# Mutational analysis of a nanobody designed against a Pedobacter protein

The target was an RNA polymerase alpha subunit C-terminal domain-containing protein from Pedobacter, possibly a single domain of it.

Target: MQEKRQGNEGFLDRAIDQLPVSDHFKNKSVELGFSTIRNITDLGWGKVMKLNGFCYSWFNELVKLLKNQGLLELLETK

Starting nanobody, numbered sequentially along the chain: QVQLQESGGGLVQPGGSLRLSCAASGSVSRLFAMGWYRQAPGKQREPVAISYSNGNTYYAEPVKGRFTISRDNAQNKVYLQMNSLKPEDTAVYYCWLIRFTGEPDSWGQGTQVTVSS

In silico complex, binder last:
């Protein structure tokens, strides 16, 4: 049951600037030091929400993106 | 499946207060967030306040300092204390919940808040 969508690994490792996301999301991700979604999910939501420069407009878009991929659980602190 | 039931809406004068309540029934394991959205006539539904299960809280800019979200985890309830109400706050308010599962967001049926003289 770990197959969520074709290309999950590709999605997680694709450059954020090549994803169908807003310019705001792309720019804020660079500011926070992220190049891929995997960079973000590896931290987990607790650490992500404590980042200097964190904003909810970025986080809300991240959550929507992960939900659409069936991957929101990757943010859960293990 | 989580089912959500709102209460506490009504008609109130500008400057008044209301307290909205929402009870969740069913499983709320692996909760990510609970909170409130609102929709005014002809407008898109928008987030108002979100209580994340890790303790963080989001407030939309128009309500900061006037609204307070809180949760009762033992009863699986979320509340919205709405002070200094303005006519612009008039909307249907929806309770909302999402878990770290693959399930869609859960929505209540909504409760009307009307702020009018």
């Amino acid at each position: 049951m770990q197959e969520k969508r074709q290309g999950n690994e590709g999605f997680l490792d694709r450059a954020i600037d090549q994803l169908p996301v807003s310019d705001h999301f792309k720019n804020k991700s660079v500011e926070l030091g992220f190049s891929t979604i995997r960079n973000i999910t590896d931290l987990g939501w607790g650490k992500v929400m404590k980042l200097n420069g964190f904003c909810y407009s970025w986080f809300n878009e991240l959550v929507k993106l992960l939900k659409n991929q069936g991957l929101l659980e990757l943010l859960e602190t293990k | 499946q989580v089912q959500l039931q709102e209460s506490g809406g009504g008609l109130v004068q500008p400057g008044g207060s209301l307290r909205l309540s929402c009870a969740a029934s069913g499983s709320v394991s692996r909760l990510f967030a609970m909170g409130w959205y609102r929709q005014a006539p002809g407008k898109q539904r928008e987030p108002v306040a979100i209580s994340y299960s890790n303790g963080n809280t989001y407030y939309a800019e128009p309500v900061k300092g006037r609204f307070t979200i809180s949760r009762d985890n033992a009863q699986n309830k979320v509340y919205l204390q709405m002070n200094s109400l303005k006519p612009e706050d008039t909307a249907v308010y929806y309770c909302w919940l999402i878990r770290f599962t693959g399930e869609p967001d859960s929505w209540g049926q909504g409760t009307q808040v009307t702020v009018s003289s």

The site was largely helical, with a hydrophobic surface (Trp45, Met49, Tyr56, Phe59, Val63, Leu72, Leu75) and charged residues at Lys67, Glu73 and Glu76. The nanobody initially covered it with Phe32 in CDR1, Tyr52 and Tyr58 in CDR2, and Ile98 and Phe100 in CDR3, while its Arg30 and Asp105 formed salt bridges. All structures and binding effects were estimated by structure prediction, not measured. Each mutant was compared with its parent, the best design up to that point.

## 1. Y58R and F100D

With Y58R and F100D, predicted affinity fell sharply, and no reliable pose emerged. Tyr58 had rested against target Tyr56, and Phe100 against target Trp45, Leu72, Glu73, Leu75 and Glu76. Aspartate beside two glutamates was plausibly repelled, although either mutation could have been responsible.

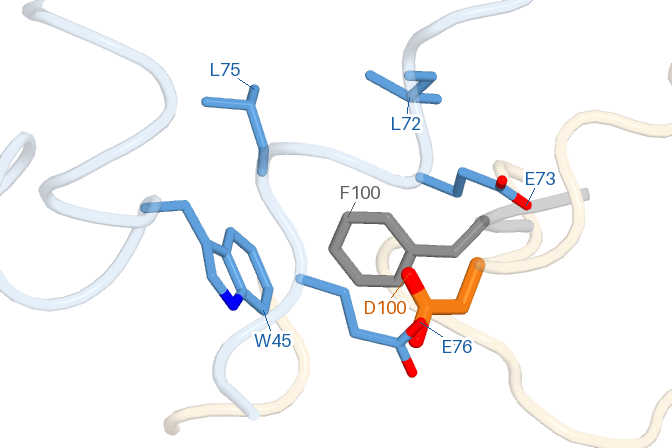
F100D overlaid on the parent's pose near target Trp45, Leu72 and Glu73, with the old side chain gray, the new orange and target residues blue. Here and below, any dashes link polar atoms that lie close in one sampled model; only those that persist from model to model count as bonds in the text.

## 2. Y58W and D105E

In simulations, the Y58W/D105E mutant was predicted to bind about as favorably as the parent, which was retained. Tryptophan still lay against target Tyr56, and glutamate preserved the salt bridge from CDR3 to target Lys67.

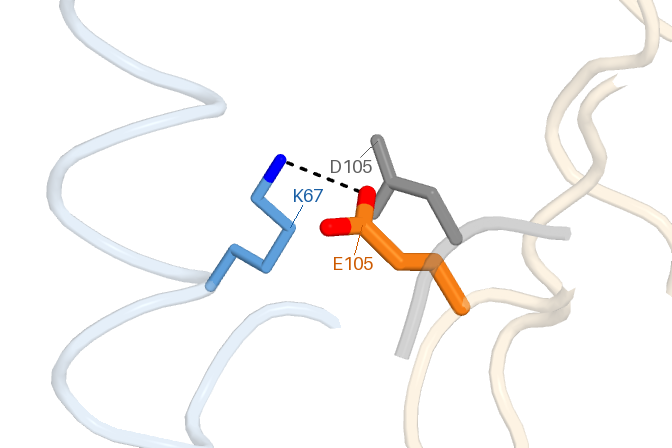
D105E beside target Lys67.

## 3. R30S and N54R

The modelled interface with R30S and N54R was worse than the parent's. Serine gave up the salt bridges to target Glu73 and Glu76. In CDR2, arginine kept Asn54's contact with target Trp45 and also reached Gly46, without a net benefit.

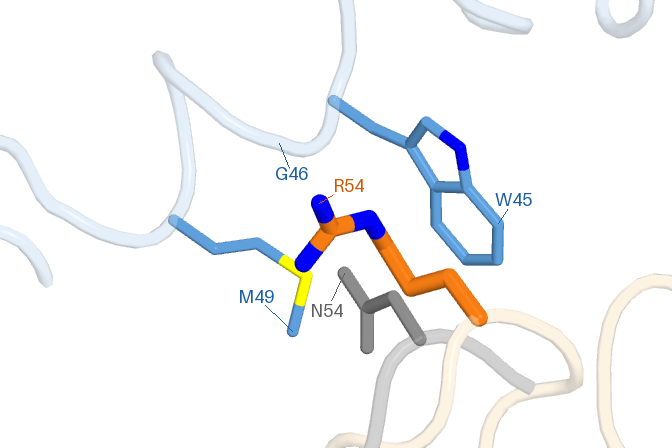
N54R near target Trp45, Gly46 and Met49.

## 4. Y58I and E103D

Carrying Y58I and E103D raised the expected affinity, and this mutant became the parent. Where tyrosine had met only target Tyr56, the branched, nonpolar isoleucine also reached Met49 and Phe54. Glu103 in CDR3 had lacked a stable partner, whereas Asp103 made a backbone hydrogen bond with target Lys67.

Framework residues Tyr37 and Pro47 now engaged target Tyr56, and Phe32 reached target Leu75. Meanwhile Tyr52 left target Tyr56, and Ile98 left target Lys67 and Leu72. The nanobody appeared to have reseated, with neither mutation separately creditable.

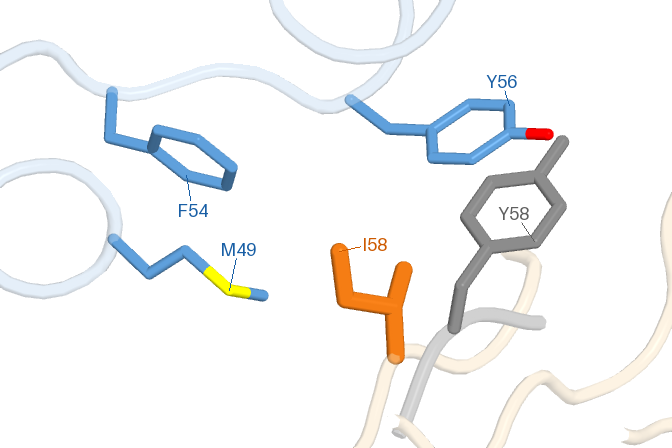
Y58I among target Met49, Phe54 and Tyr56.

## 5. F32D and I50M

Computed binding of the F32D/I50M mutant was far less favorable, with no dependable pose. Phe32 had contacted target Trp45, Phe59, Val63, Leu72 and Leu75, a setting probably hostile to a carboxylate. The replacement of CDR2's Ile50, which lay against target Tyr56, may have contributed.

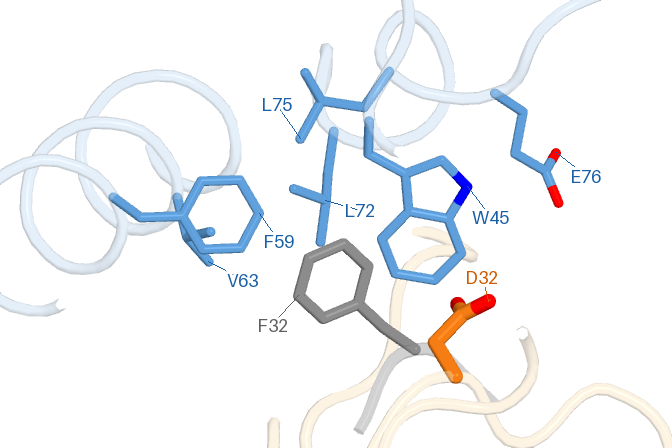
F32D overlaid on the parent's pose near target Trp45, Phe59, Val63 and Leu72.

## 6. S53R and N54Q

For S53R with N54Q, the predicted interface was much poorer and could not be placed with confidence. Ser53 had grazed target Trp45 and Asn54 had rested on it, so longer side chains may have crowded the indole.

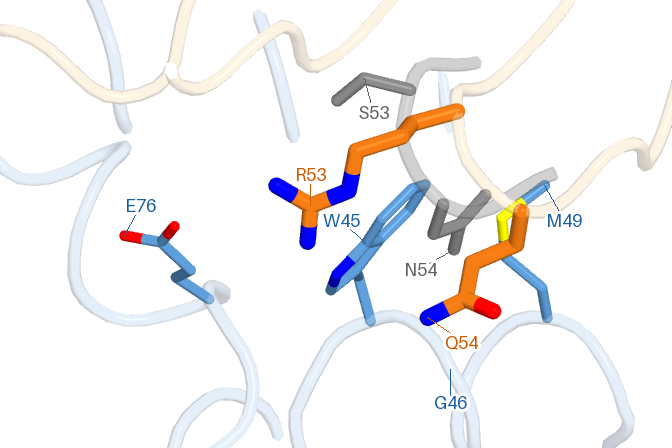
S53R and N54Q near target Trp45, Gly46, Met49 and Glu76.

## 7. R30I and Y52F

Introducing R30I and Y52F greatly lowered predicted affinity and left the pose uncertain. Isoleucine could not reproduce Arg30's salt bridge to target Glu76. Phenylalanine retained the ring that had met target Trp45, Met49 and Phe59, but lacked the hydroxyl. The two losses could not be separated.

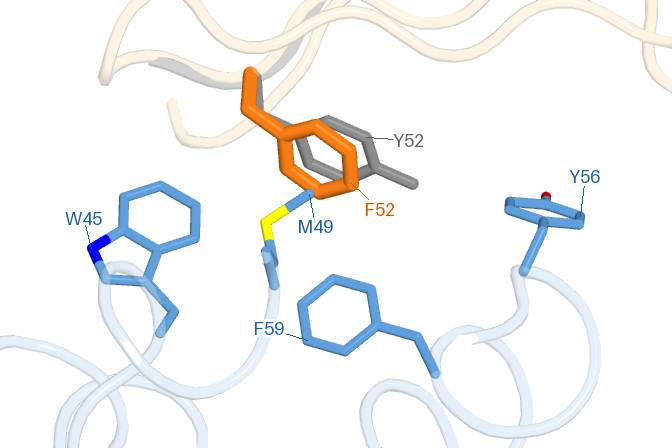
Y52F overlaid on the parent's pose near target Trp45, Met49 and Phe59.

## 8. N56L

The N56L mutant was predicted to bind far less favorably. This CDR2 position touched target Met49 before and after, which left the penalty locally unexplained. Elsewhere Ile98 regained target Lys67, but hydrogen bonds from Tyr37 to target Tyr56 and between Arg99 and target Lys67 vanished, suggesting a shifted pose.

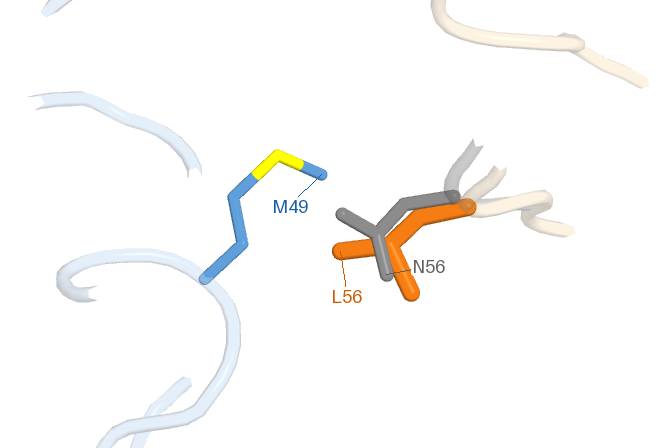
N56L beside target Met49.

## 9. S53K

With S53K alone, the modelled interface was worse. Lysine lay against target Trp45, which serine had only brushed. The added contact did not help, consistent with a preference for a small residue here.

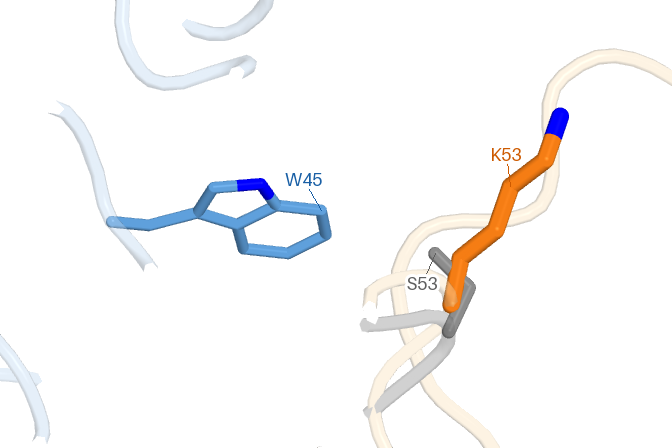
S53K beside target Trp45.

## 10. Y52V and F100V

Expected affinity dropped steeply with Y52V and F100V. Val52 kept target Trp45 but lost Met49 and Phe59, while Val100 kept Glu73 but lost Trp45, Leu72 and Glu76. Phe32 ceded target Val63 to Ile98, and Tyr37 lost its hydrogen bond. Valines were apparently too short to replace these rings.

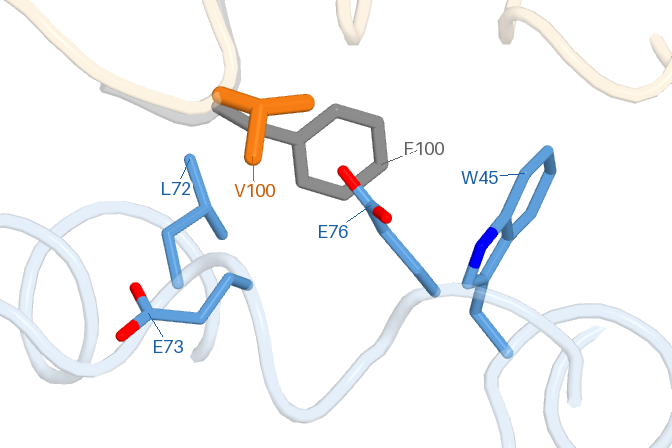
F100V near target Trp45, Leu72, Glu73 and Glu76.

## 11. F32I

In the modelled complex, F32I was expected to bind much less favorably than the parent. Isoleucine held target Leu72 but lost Trp45, Phe59, Val63 and Leu75. The nanobody's Tyr37, Pro47 and Ile58 also shed contacts, and gains by its Arg30, Tyr52 and Phe100 did not compensate. Hydrophobicity without the ring's reach seemed insufficient.

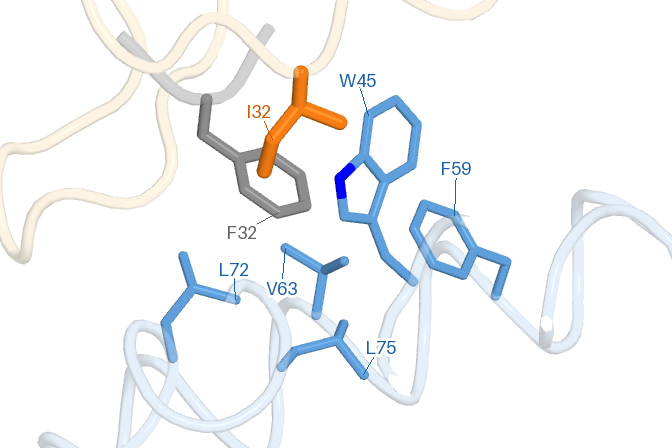
F32I among target Trp45, Phe59, Val63, Leu72 and Leu75.

## 12. R30G

The predicted interface for R30G roughly equalled the parent's, and the mutation was not kept. The salt bridge to target Glu76 disappeared, while Asp103 gained one to target Lys67. Arg30 thus appeared dispensable, casting suspicion on N54R and Y52F in the earlier pairs, although serine and isoleucine need not behave like glycine.

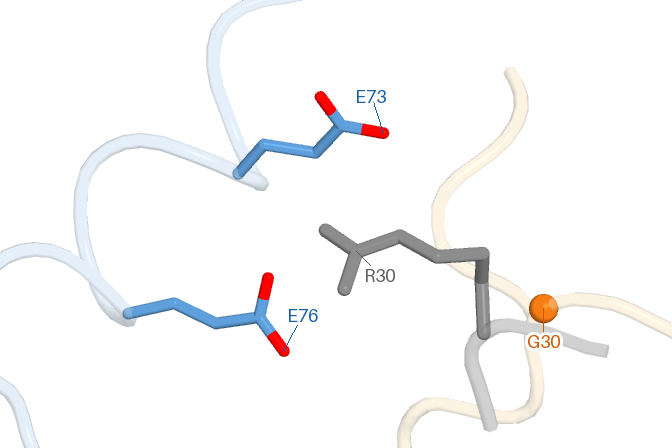
R30G near target Glu73 and Glu76.

## 13. I98T

With I98T, predicted affinity rose, and the mutant became the parent. Isoleucine had only skimmed target Val63, whereas threonine hydrogen-bonded to target Lys67, and Asp105 recovered its salt bridge to that lysine. A small hydroxyl-bearing side chain presumably suited the charged neighbor better.

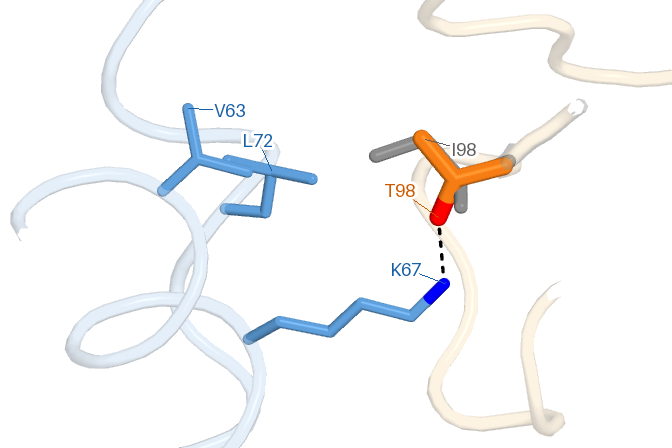
I98T near target Val63, Lys67 and Leu72.

## 14. L31I and G102P

The L31I/G102P mutant was predicted to bind more favorably and was carried forward. Position 31 in CDR1 had no persistent target contact in either form. Proline grazed target Lys67, as glycine had, and also Gly70, while Asp105 lost its salt bridge. Contacts did not explain the gain, though proline may have stiffened CDR3.

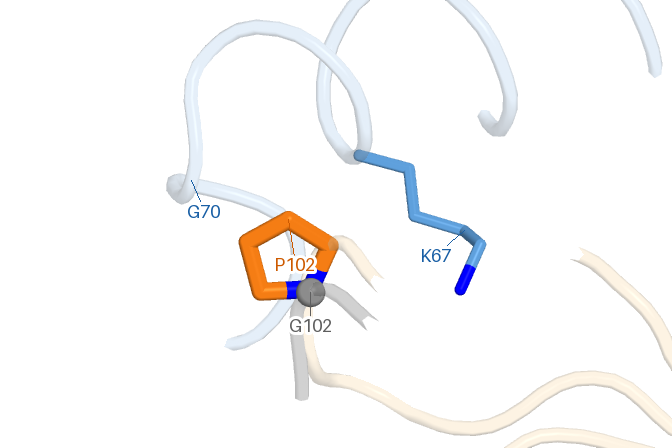
G102P near target Lys67 and Gly70.

## 15. T101D and D105E

The modelled interface with T101D and D105E was about as good as that of the parent, which remained in place. Position 101 kept its hydrogen bond with target Lys67, as might be expected of a backbone interaction. Position 105 exchanged a marginal contact with target Lys67 for one with Lys64, and Arg30 lost its salt bridge.

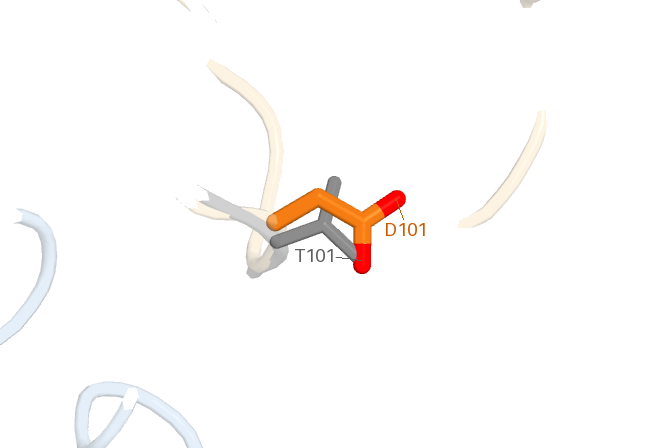
T101D, with no target residue close enough to be drawn.

## 16. Y52T and D103Y

Combining Y52T and D103Y reduced expected affinity severely, leaving no trustworthy pose. Threonine probably could not span target Trp45, Met49 and Phe59, and a bulky Tyr103 may have disturbed the backbone hydrogen bond with target Lys67.

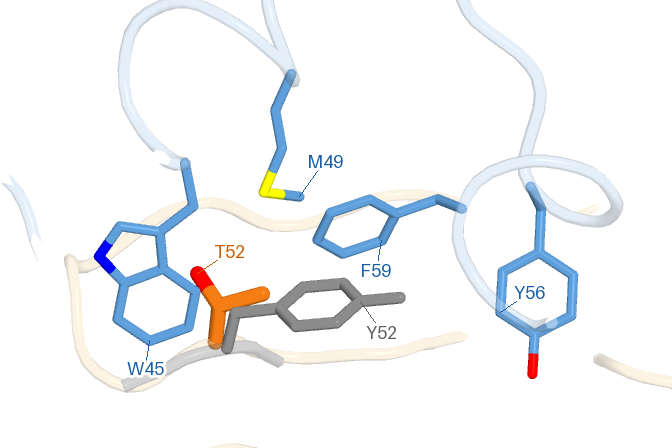
Y52T overlaid on the parent's pose near target Trp45, Met49 and Phe59.

## 17. Y52K and F100I

In simulations, the Y52K/F100I mutant was predicted to bind far less favorably and had no reliable placement. Both rings that had met target Trp45 were removed, one in favor of a charge presumably ill suited to target Met49 and Phe59.

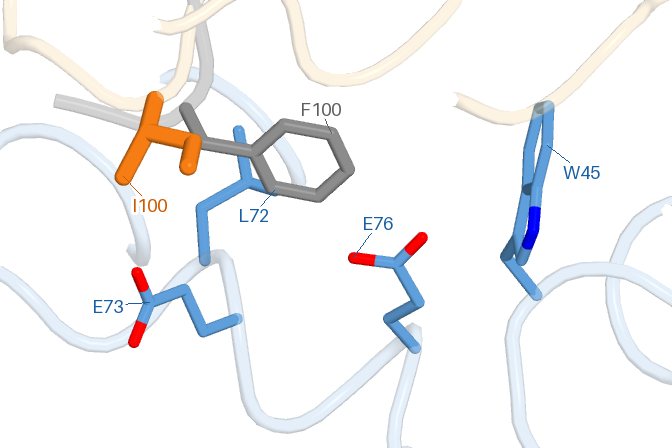
F100I near target Trp45, Leu72, Glu73 and Glu76.

## 18. S53Q and D105Y

For S53Q with D105Y, the predicted interface was much worse. Previously marginal contacts grew, with Gln53 against target Trp45 and Tyr105 against target Val63 and Lys67. However, Tyr37 and Ile50 lost their contacts with target Tyr56, and Phe32 ceded target Leu75 to Phe100. Peripheral bulk may have displaced the core.

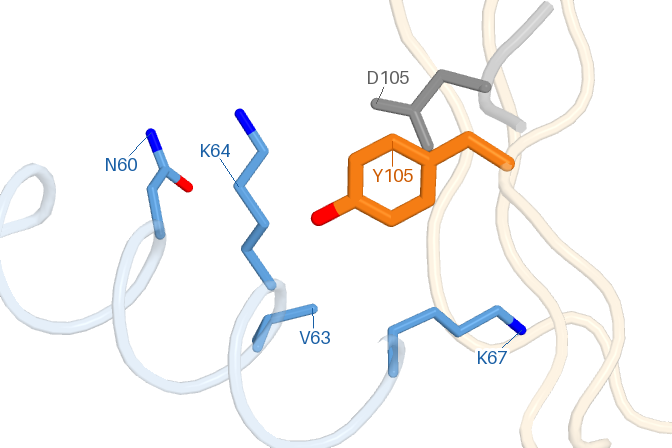
D105Y near target Asn60, Val63, Lys64 and Lys67.

## 19. Y52R and R99H

With Y52R and R99H, predicted affinity fell greatly, and the pose was unresolved. Arginine replaced the ring facing target Trp45, Met49 and Phe59 with a charge, while histidine altered a CDR3 residue joined to target Lys67 by a backbone hydrogen bond. Either could have been damaging.

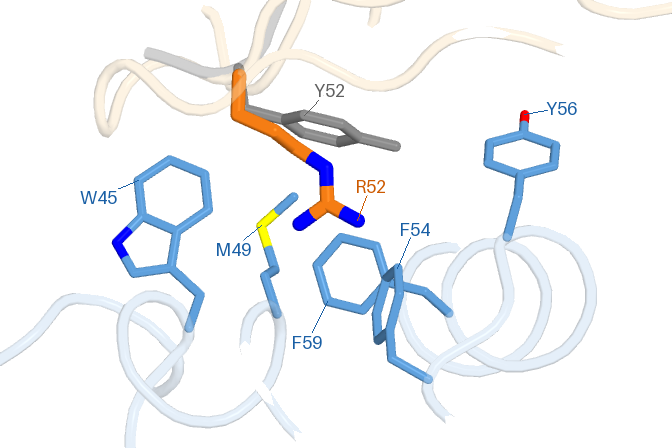
Y52R overlaid on the parent's pose near target Trp45, Met49 and Phe59.

## The final design and the preferences of the site

The best design was mutant 14, carrying L31I, Y58I, I98T, G102P and E103D. Its interface was confidently modelled, and it was predicted to bind far better than the starting nanobody.

Final nanobody: QVQLQESGGGLVQPGGSLRLSCAASGSVSRIFAMGWYRQAPGKQREPVAISYSNGNTIYAEPVKGRFTISRDNAQNKVYLQMNSLKPEDTAVYYCWLTRFTPDPDSWGQGTQVTVSS

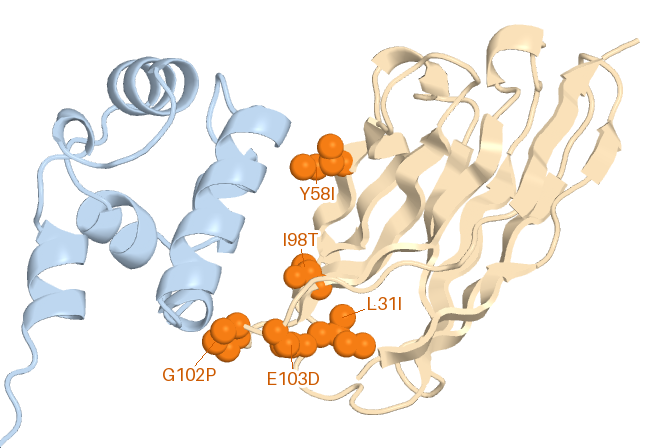
The final complex, with the target pale blue, the nanobody pale orange and side chains differing from the start as orange spheres.

The predictions favored an aromatic core of nanobody Phe32, Tyr52 and Phe100 around target Trp45 and its hydrophobic neighbors. The evidence was firmest for Phe32, since the other two were only replaced alongside further mutations, always with large losses. Beside this core, they favored Ile58, introduced with Asp103, against target Met49, Phe54 and Tyr56, with the nanobody's Tyr37, Pro47 and Ile50 also engaging that tyrosine.

Target Lys67 was best served by polar partners in CDR3: threonine at 98 and backbone hydrogen bonds at 99, 101 and 103, in a design also carrying Pro102 and Ile31. Salt bridges from nanobody positions 30 and 105 appeared optional. The predictions argued against shrinking or charging the core aromatics, enlarging Ser53, placing leucine at 56 and, less certainly, lengthening Asn54.